# A minibinder against a Flavobacteriales carboxypeptidase regulatory-like domain-containing protein

Target sequence: MSQNSCEPQYISNSRVYAEGNISSVERADIAVKLFADDILISETVTNRDGNFALGGPGTSGEKTLYFNRKIISFNTSNKDCSLSYDSLSIILPAKNTSYKFPQIVLEQ

Starting binder: MKLKKKKDEPLTEEDMEDIMEDTEELAKKEGLSFATAYSRVHAKLFQMEERGEIELSDEEWDRLYEFYLERLKRQ

A model of the two together, with the target as the first chain:
């Protein structure tokens, strides 16, 4: 880039990427959806081992990683990710382009 | 994946067309909507970028997304 912050908030998140593993007994074919402002921007299903990866256009705002089941717990090194009030989503603050959740435990 | 873009080459319309063709092929093969298939192809592109196999500027990522949106309208 230029020498400083000419466009520091230029859609530095022109893309967003999330990956993870659902470690629950039922872990295959679980729908995973990524939303920005109630707009679905990406969706996938977990593979046999519970792994998923998805990505889409970025925005300057928070994203929501939605699961079709309540989330009991998750691990991540990304700061400030939190569980939604209804426990169906992980809220992704607009600070990174990449989010990793090596262990997500869903209610069975 | 059909994309042959090298790390120091700009993203071309041919590259974007190859990505759309990969998306259409995946959608047909797996019985997915075009949007779901693109989500998976996009994730692969990001993984390639993280591995250093390709490099897209923020402007190129935006241009690719607009190309996808236009193709999505034709589905």
């Amino acid at each position: 880039m230029s020498q400083n912050s000419c466009e520091p908030q230029y859609i530095s998140n022109s893309r967003v990427y999330a990956e993870g593993n659902i470690s629950s007994v039922e872990r295959a074919d679980i729908a995973v959806k990524l939303f920005a402002d109630d707009i679905l921007i990406s969706e996938t299903v977990t593979n046999r081992d519970g792994n998923f990866a998805l990505g889409g256009p970025g925005t300057s705002g928070e994203k929501t990683l939605y699961f079709n089941r309540k989330i009991i717990s998750f691990n991540t090194s990304n700061k400030d990710c939190s569980l939604s009030y209804d426990s169906l989503s992980i809220i992704l603050p607009a600070k990174n382009t990449s989010y990793k959740f090596p262990q997500i435990v869903l209610e069975q | 994946m059909k994309l042959k873009k090298k790390k120091d080459e700009p993203l071309t319309e041919e590259d974007m067309e190859d990505i759309m063709e990969d998306t259409e092929e995946l959608a047909k093969k797996e019985g997915l909507s075009f949007a779901t298939a693109y989500s998976r192809v996009h994730a692969k592109l990001f993984q390639m970028e993280e591995r250093g196999e390709i490099e897209l500027s923020d402007e190129e990522w935006d241009r690719l997304y607009e190309f996808y949106l236009e193709r999505l309208k034709r589905q």

All structures and binding outcomes described here were predicted by modeling, not measured.

## Helix 2 and the following loop

Round 1 made the change A35F in helix 2 of the starting binder, which had no reliable pose from which to read contacts. Predicted binding improved greatly, and the variant became the reference, the best design so far. F35 lay against target strand residues L40, I41, S42 and E43, where its broad ring probably covered a surface that a methyl group could not.

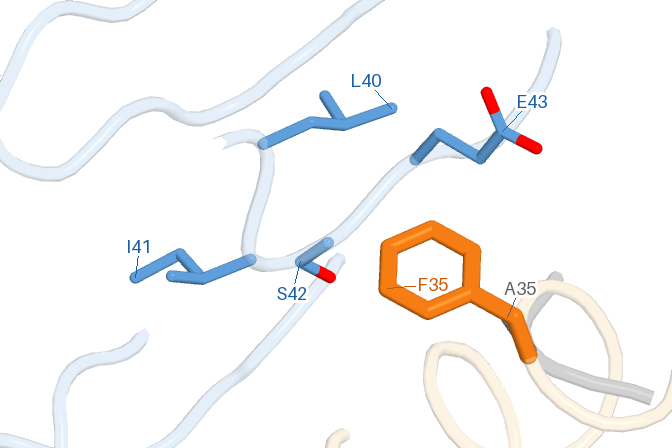
A35F beside target L40, I41, S42 and E43, with the old side chain gray, the new one orange and target residues blue. Throughout, dashed lines are the polar contacts of just the one model drawn; the text counts only contacts that most of the models share.

Round 2 combined F35R+S39A, replacing that ring and a serine hydrogen-bonded to target S42 and the E43 backbone. The mutant was expected to bind less avidly than the reference and was dropped. R35 touched only target E43, A39 rested on L54, and the binder's T36 exchanged its hydrogen bond to E43 for packing on T44. Either the reduced packing or the missing hydrogen bonds could have been responsible.

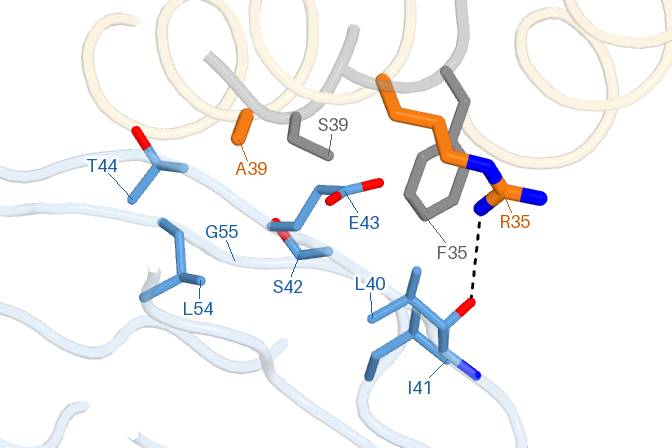
F35R+S39A with target L40 through T44, L54 and G55.

Round 3 tested E55S at a binder loop position with no lasting target contact. The predicted effect on binding was neutral, and the reference stood. Serine likewise made no steady contact.

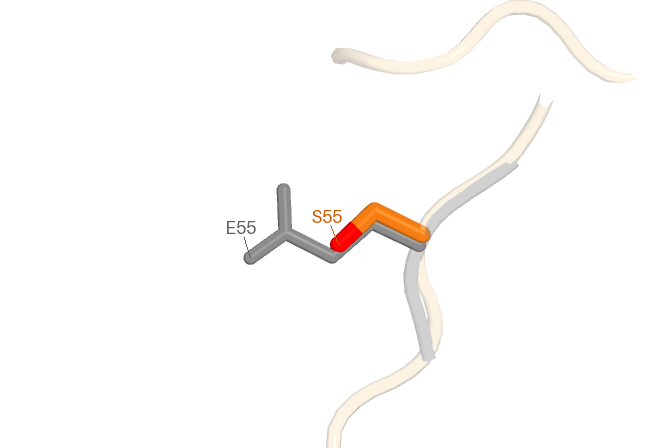
E55S, with no target residue near enough to draw.

## Helices 2 and 3

Round 4 paired R40M+D58K. The binder's R40 grazed target T44 and V45, while D58, in helix 3, packed on S12 and S14, made a backbone hydrogen bond to S14 and formed a salt bridge with R15. The variant was predicted to be a weaker binder and was set aside. M40 packed on target T44, but K58 only brushed S14, and the binder's H42, F46 and E50 each lost a contact. Placing a positive charge near target R15 was a plausible cause.

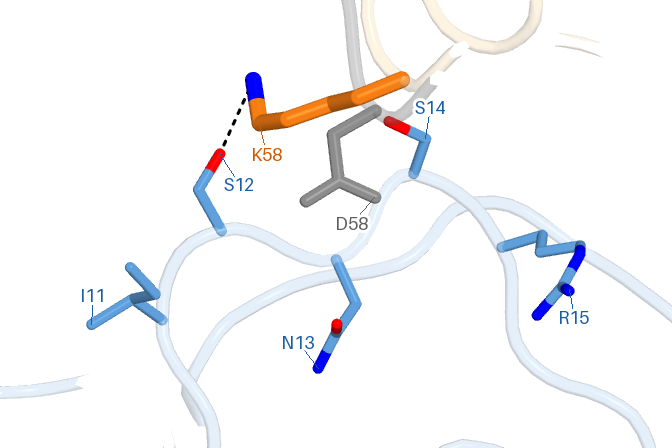
D58K with target I11 through R15.

Round 5 tried R40K at the same arginine bordering target T44 and V45. The binder's modeled hold was essentially unchanged, so arginine stayed. K40 hydrogen-bonded to target T44, while the binder's D58 lost its packing on S12. An added hydrogen bond thus brought no evident net gain.

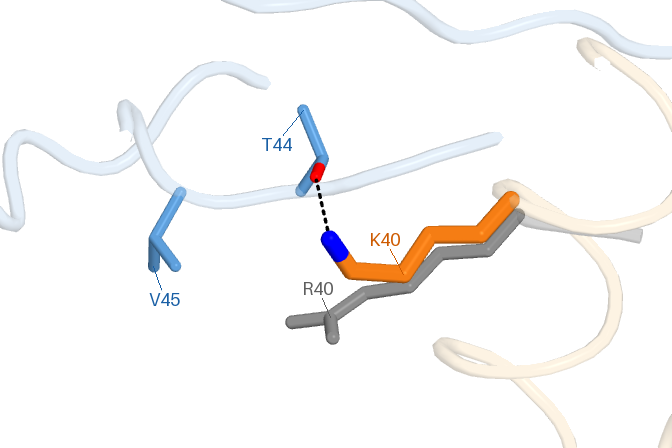
R40K with target T44 and V45.

Round 6 introduced D58T+W61Q, replacing the aspartate on the target's S12–R15 loop and a tryptophan lying against S14 and R15. The model expected greatly diminished binding, and neither change was kept. No reliable pose emerged. Removing a negative charge and a large ring together may have left that loop poorly held.

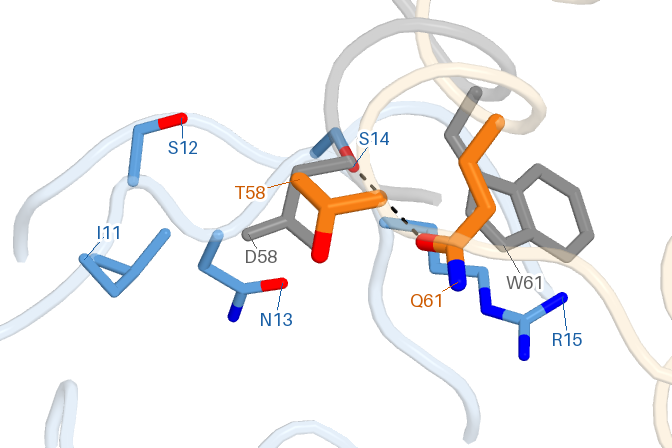
D58T+W61Q with target I11 through R15.

Round 7 joined F35Y+D58S, altering the binder's contacts with both the L40–E43 strand and the S12–R15 loop of the target. Predicted binding deteriorated sharply, and the reference remained. The variant could not be placed with confidence. Burial of the tyrosine hydroxyl, loss of the carboxylate, or both might have been costly.

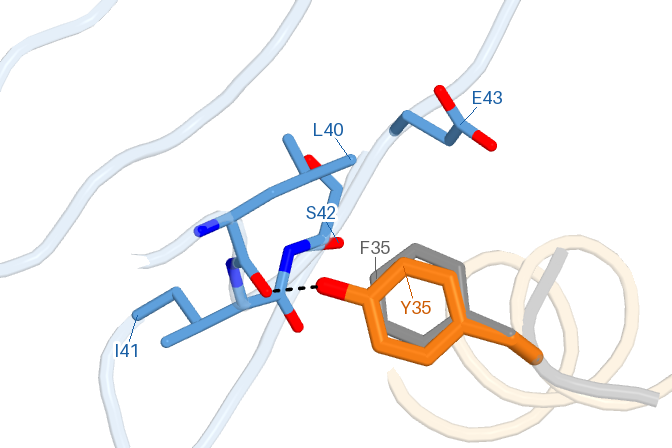
F35Y with target L40, I41, S42 and E43.

Round 8 made A43G+F46R. The binder's A43 nestled against target Y17, A53 and L54, and F46 against R15, Y17, T97 and S98. The mutant was expected to bind far less avidly and was discarded. It had no dependable pose. Glycine removes a methyl group and tends to destabilize helices, while arginine could have been repelled by target R15.

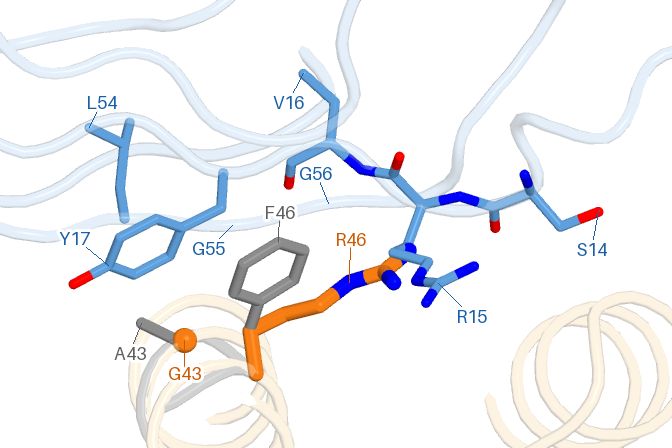
A43G+F46R laid onto the earlier design's pose, with target S14 through Y17 and L54 through G56.

## The margins of the interface

Round 9 combined R40M+L72K, changing the arginine that skimmed target T44 and V45 and a helix 3 leucine with no steady target contact. The predicted effect on binding was favorable, and the pair entered the reference. M40 packed on target T44, while K72 stayed clear of the interface. Methionine may have suited the threonine's methyl group, or lysine the binder's own surface, and the two were not separated. The result also pointed toward D58K as the liability in round 4.

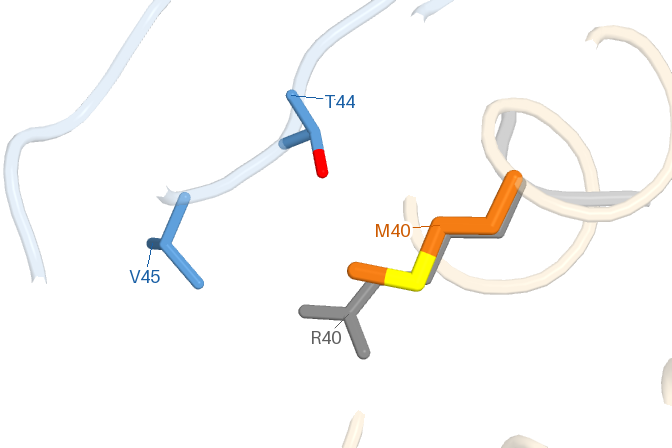
R40M with target T44 and V45.

Round 10 tested D18E+E55S, in helix 1 and the loop, where neither residue had a persistent target contact. The variant was predicted to be a stronger binder and became the reference. Neither new residue engaged the target, and the one added interaction brought the binder's E50 near the like-charged target E19. The contacts did not explain the gain. Since E55S alone had been neutral earlier, glutamate's greater helix propensity at position 18 was one possibility.

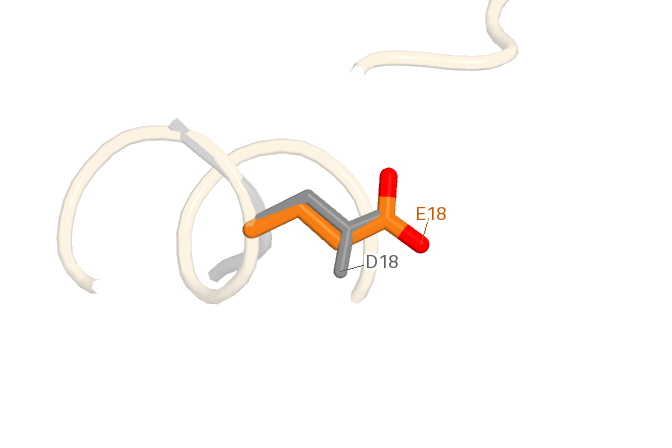
D18E, with no target residue near enough to draw.

## The acidic side chains at 50 and 58

Round 11 made E50T+D58A. The binder's E50 formed a salt bridge with target K100 while lying near E19. D58 now hydrogen-bonded to target S12 and kept its packing and backbone bond with S14. The modeled hold loosened greatly, and both changes were rejected. No credible pose remained, suggesting that the lost polar contacts outweighed any relief of repulsion from target E19.

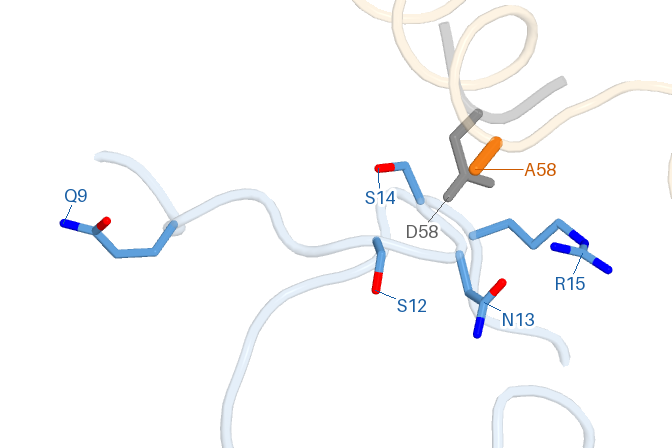
D58A with target Q9 and S12 through R15.

Round 12 tried D58S alone, replacing the aspartate bonded to target S12 and S14. The model expected diminished binding, so aspartate was retained. S58 made only glancing contact with target S14. Serine apparently could not reproduce the carboxylate's reach or charge. This loss was smaller than that in round 7, hinting that F35Y had contributed there, although the reference differed.

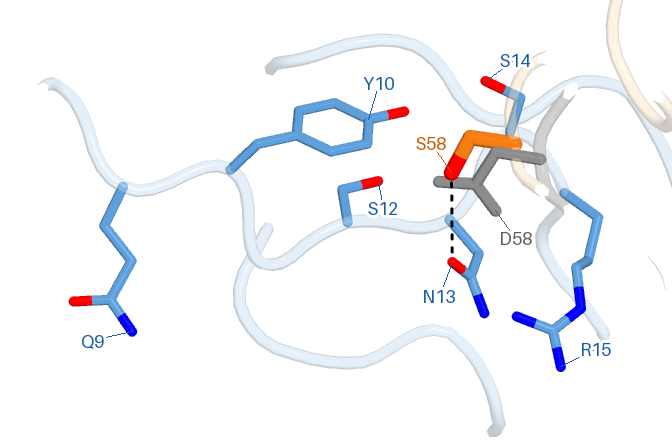
D58S with target Q9, Y10 and S12 through R15.

## The central face and its neighbors

Round 13 paired H42Y+Y65F. The binder's H42 lay on target G55 and G56 and hydrogen-bonded to the G56 backbone, while Y65 rested on P57. Predicted binding deteriorated greatly, and the pair was dropped. Y42 kept the histidine's contacts and added packing on target R15 and a bond to the S14 backbone. F65 still met P57, but the binder's A43 lost target Y17. The larger ring at 42 may have disturbed the neighboring fit, though the hydroxyl lost at 65 could also have mattered.

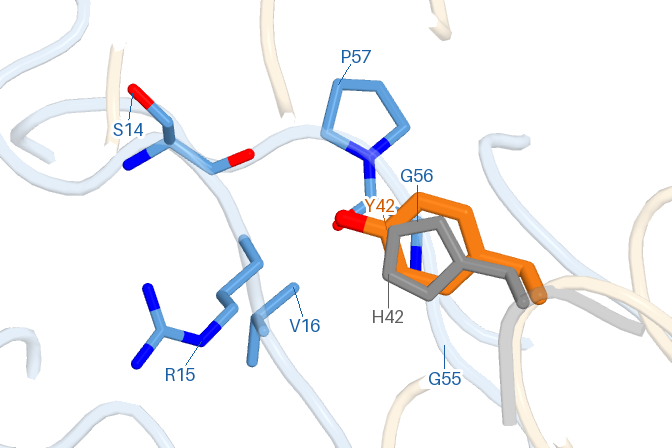
H42Y with target S14 through V16 and G55 through P57.

Round 14 introduced A43S+D58F, at the alanine against target Y17, A53 and L54 and the aspartate on S12 and S14. The mutant was expected to bind much less avidly and was not kept. Its placement was uncertain. Putting a hydroxyl in a largely nonpolar site and a bulky ring on a polar loop plausibly mismatched both.

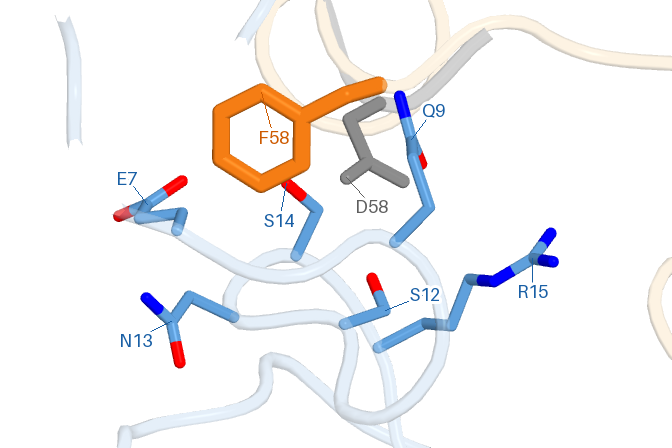
D58F laid onto the earlier design's pose, with target E7, Q9 and S12 through R15.

Round 15 tested S39L at the serine hydrogen-bonded to target S42 and the E43 backbone. The predicted effect on binding was strongly detrimental, and serine stayed. No trustworthy pose was found. Leucine cannot make those side-chain bonds and was probably too large for the space.

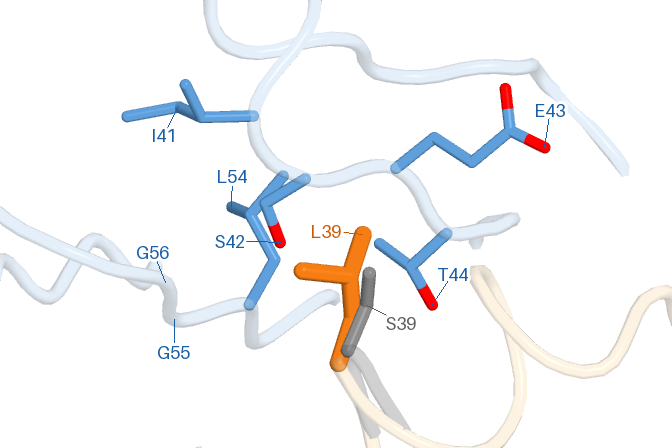
S39L laid onto the earlier design's pose, with target I41 through T44 and L54 through G56.

Round 16 made D62T, replacing a helix 3 aspartate hydrogen-bonded to target S14. The variant was predicted to be a far weaker binder, leaving the reference in place. T62 scarcely reached target S14. Its neutral, branched side chain seemed a poor substitute for the carboxylate as an acceptor.

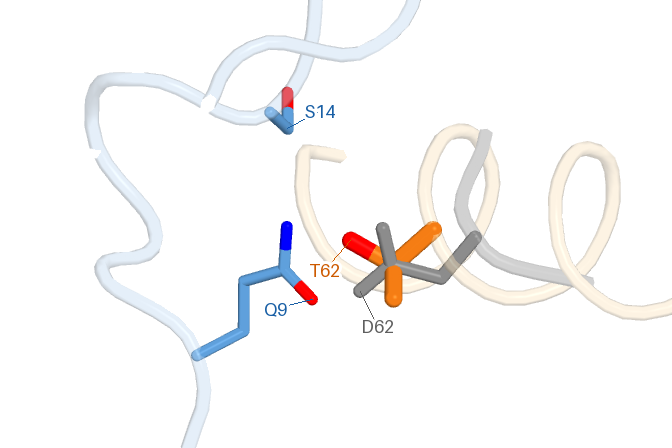
D62T with target Q9 and S14.

Round 17 combined S39E+E49D, changing the serine bonded to target S42 and E43 and a glutamate that formed a salt bridge with R15. The modeled hold loosened markedly, and neither change was adopted. The pose was again unresolved. E39 might have crowded the strand or repelled target E43, and the shorter D49 might have fallen short of R15.

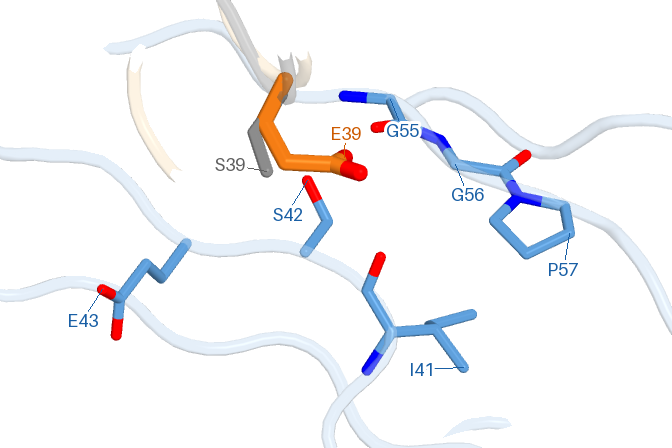
S39E laid onto the earlier design's pose, with target I41 through E43 and G55 through P57.

Round 18 tried H42F at the histidine lying over target G55 and G56. The model expected diminished binding, and histidine was kept. F42 packed on target R15, G55 and G56 but lacked the bond to the G56 backbone, and the binder's M40 lost contact with T44. Because tyrosine had kept that bond in round 13 and still fared poorly, ring size may have mattered as well as polarity.

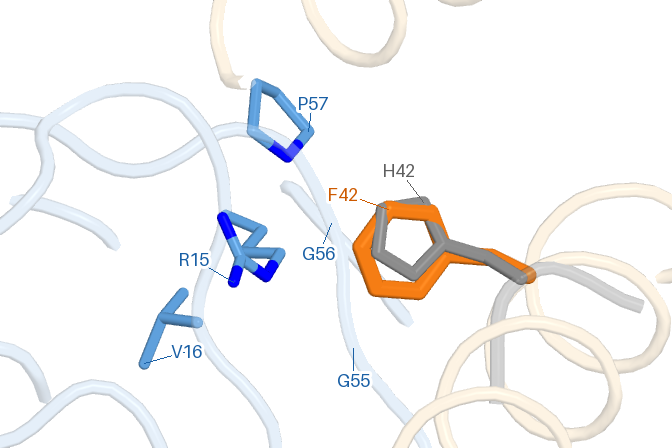
H42F with target R15, V16 and G55 through P57.

## The assembled interface

The best design was the reference from round 10, carrying D18E+A35F+R40M+E55S+L72K. It had a confidently modeled interface and was predicted to bind far better than the start.

Final binder: MKLKKKKDEPLTEEDMEEIMEDTEELAKKEGLSFFTAYSMVHAKLFQMEERGEISLSDEEWDRLYEFYLERKKRQ

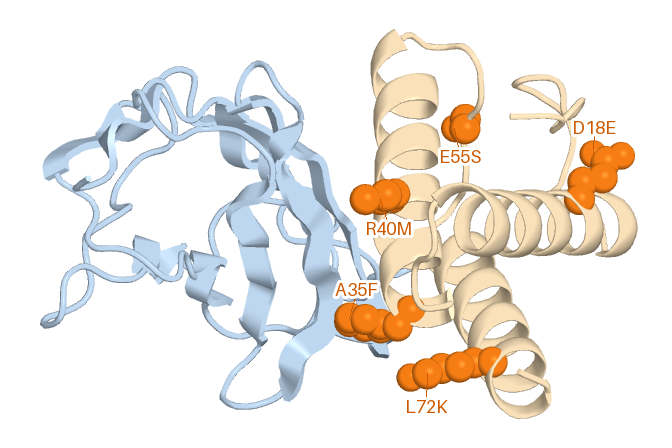
The final complex, with the target pale blue, the binder pale orange and side chains that differ from the start as orange spheres.

The predictions favored an interface carried by helices 2 and 3. The clearest single-change evidence supported phenylalanine at binder position 35 on the target's L40–E43 strand, a small hydrogen-bonding serine at 39, histidine at 42 over G55 and G56, and aspartates at 58 and 62 against the S12–S14 loop.

Support from paired changes was less direct. It favored the binder's A43 and F46 around target Y17, M40 on T44, W61 on R15, Y65 on P57, and glutamates at 49 and 50 reaching R15 and K100. The binder's T36 and Q47 hydrogen-bonded to target E43 and Y17, respectively, but were never varied.

The predictions argued against bulk at 39, larger rings at 42 and loss of either helix 3 aspartate, and more tentatively against polar replacements at 35 and 43 or positive charges facing target R15.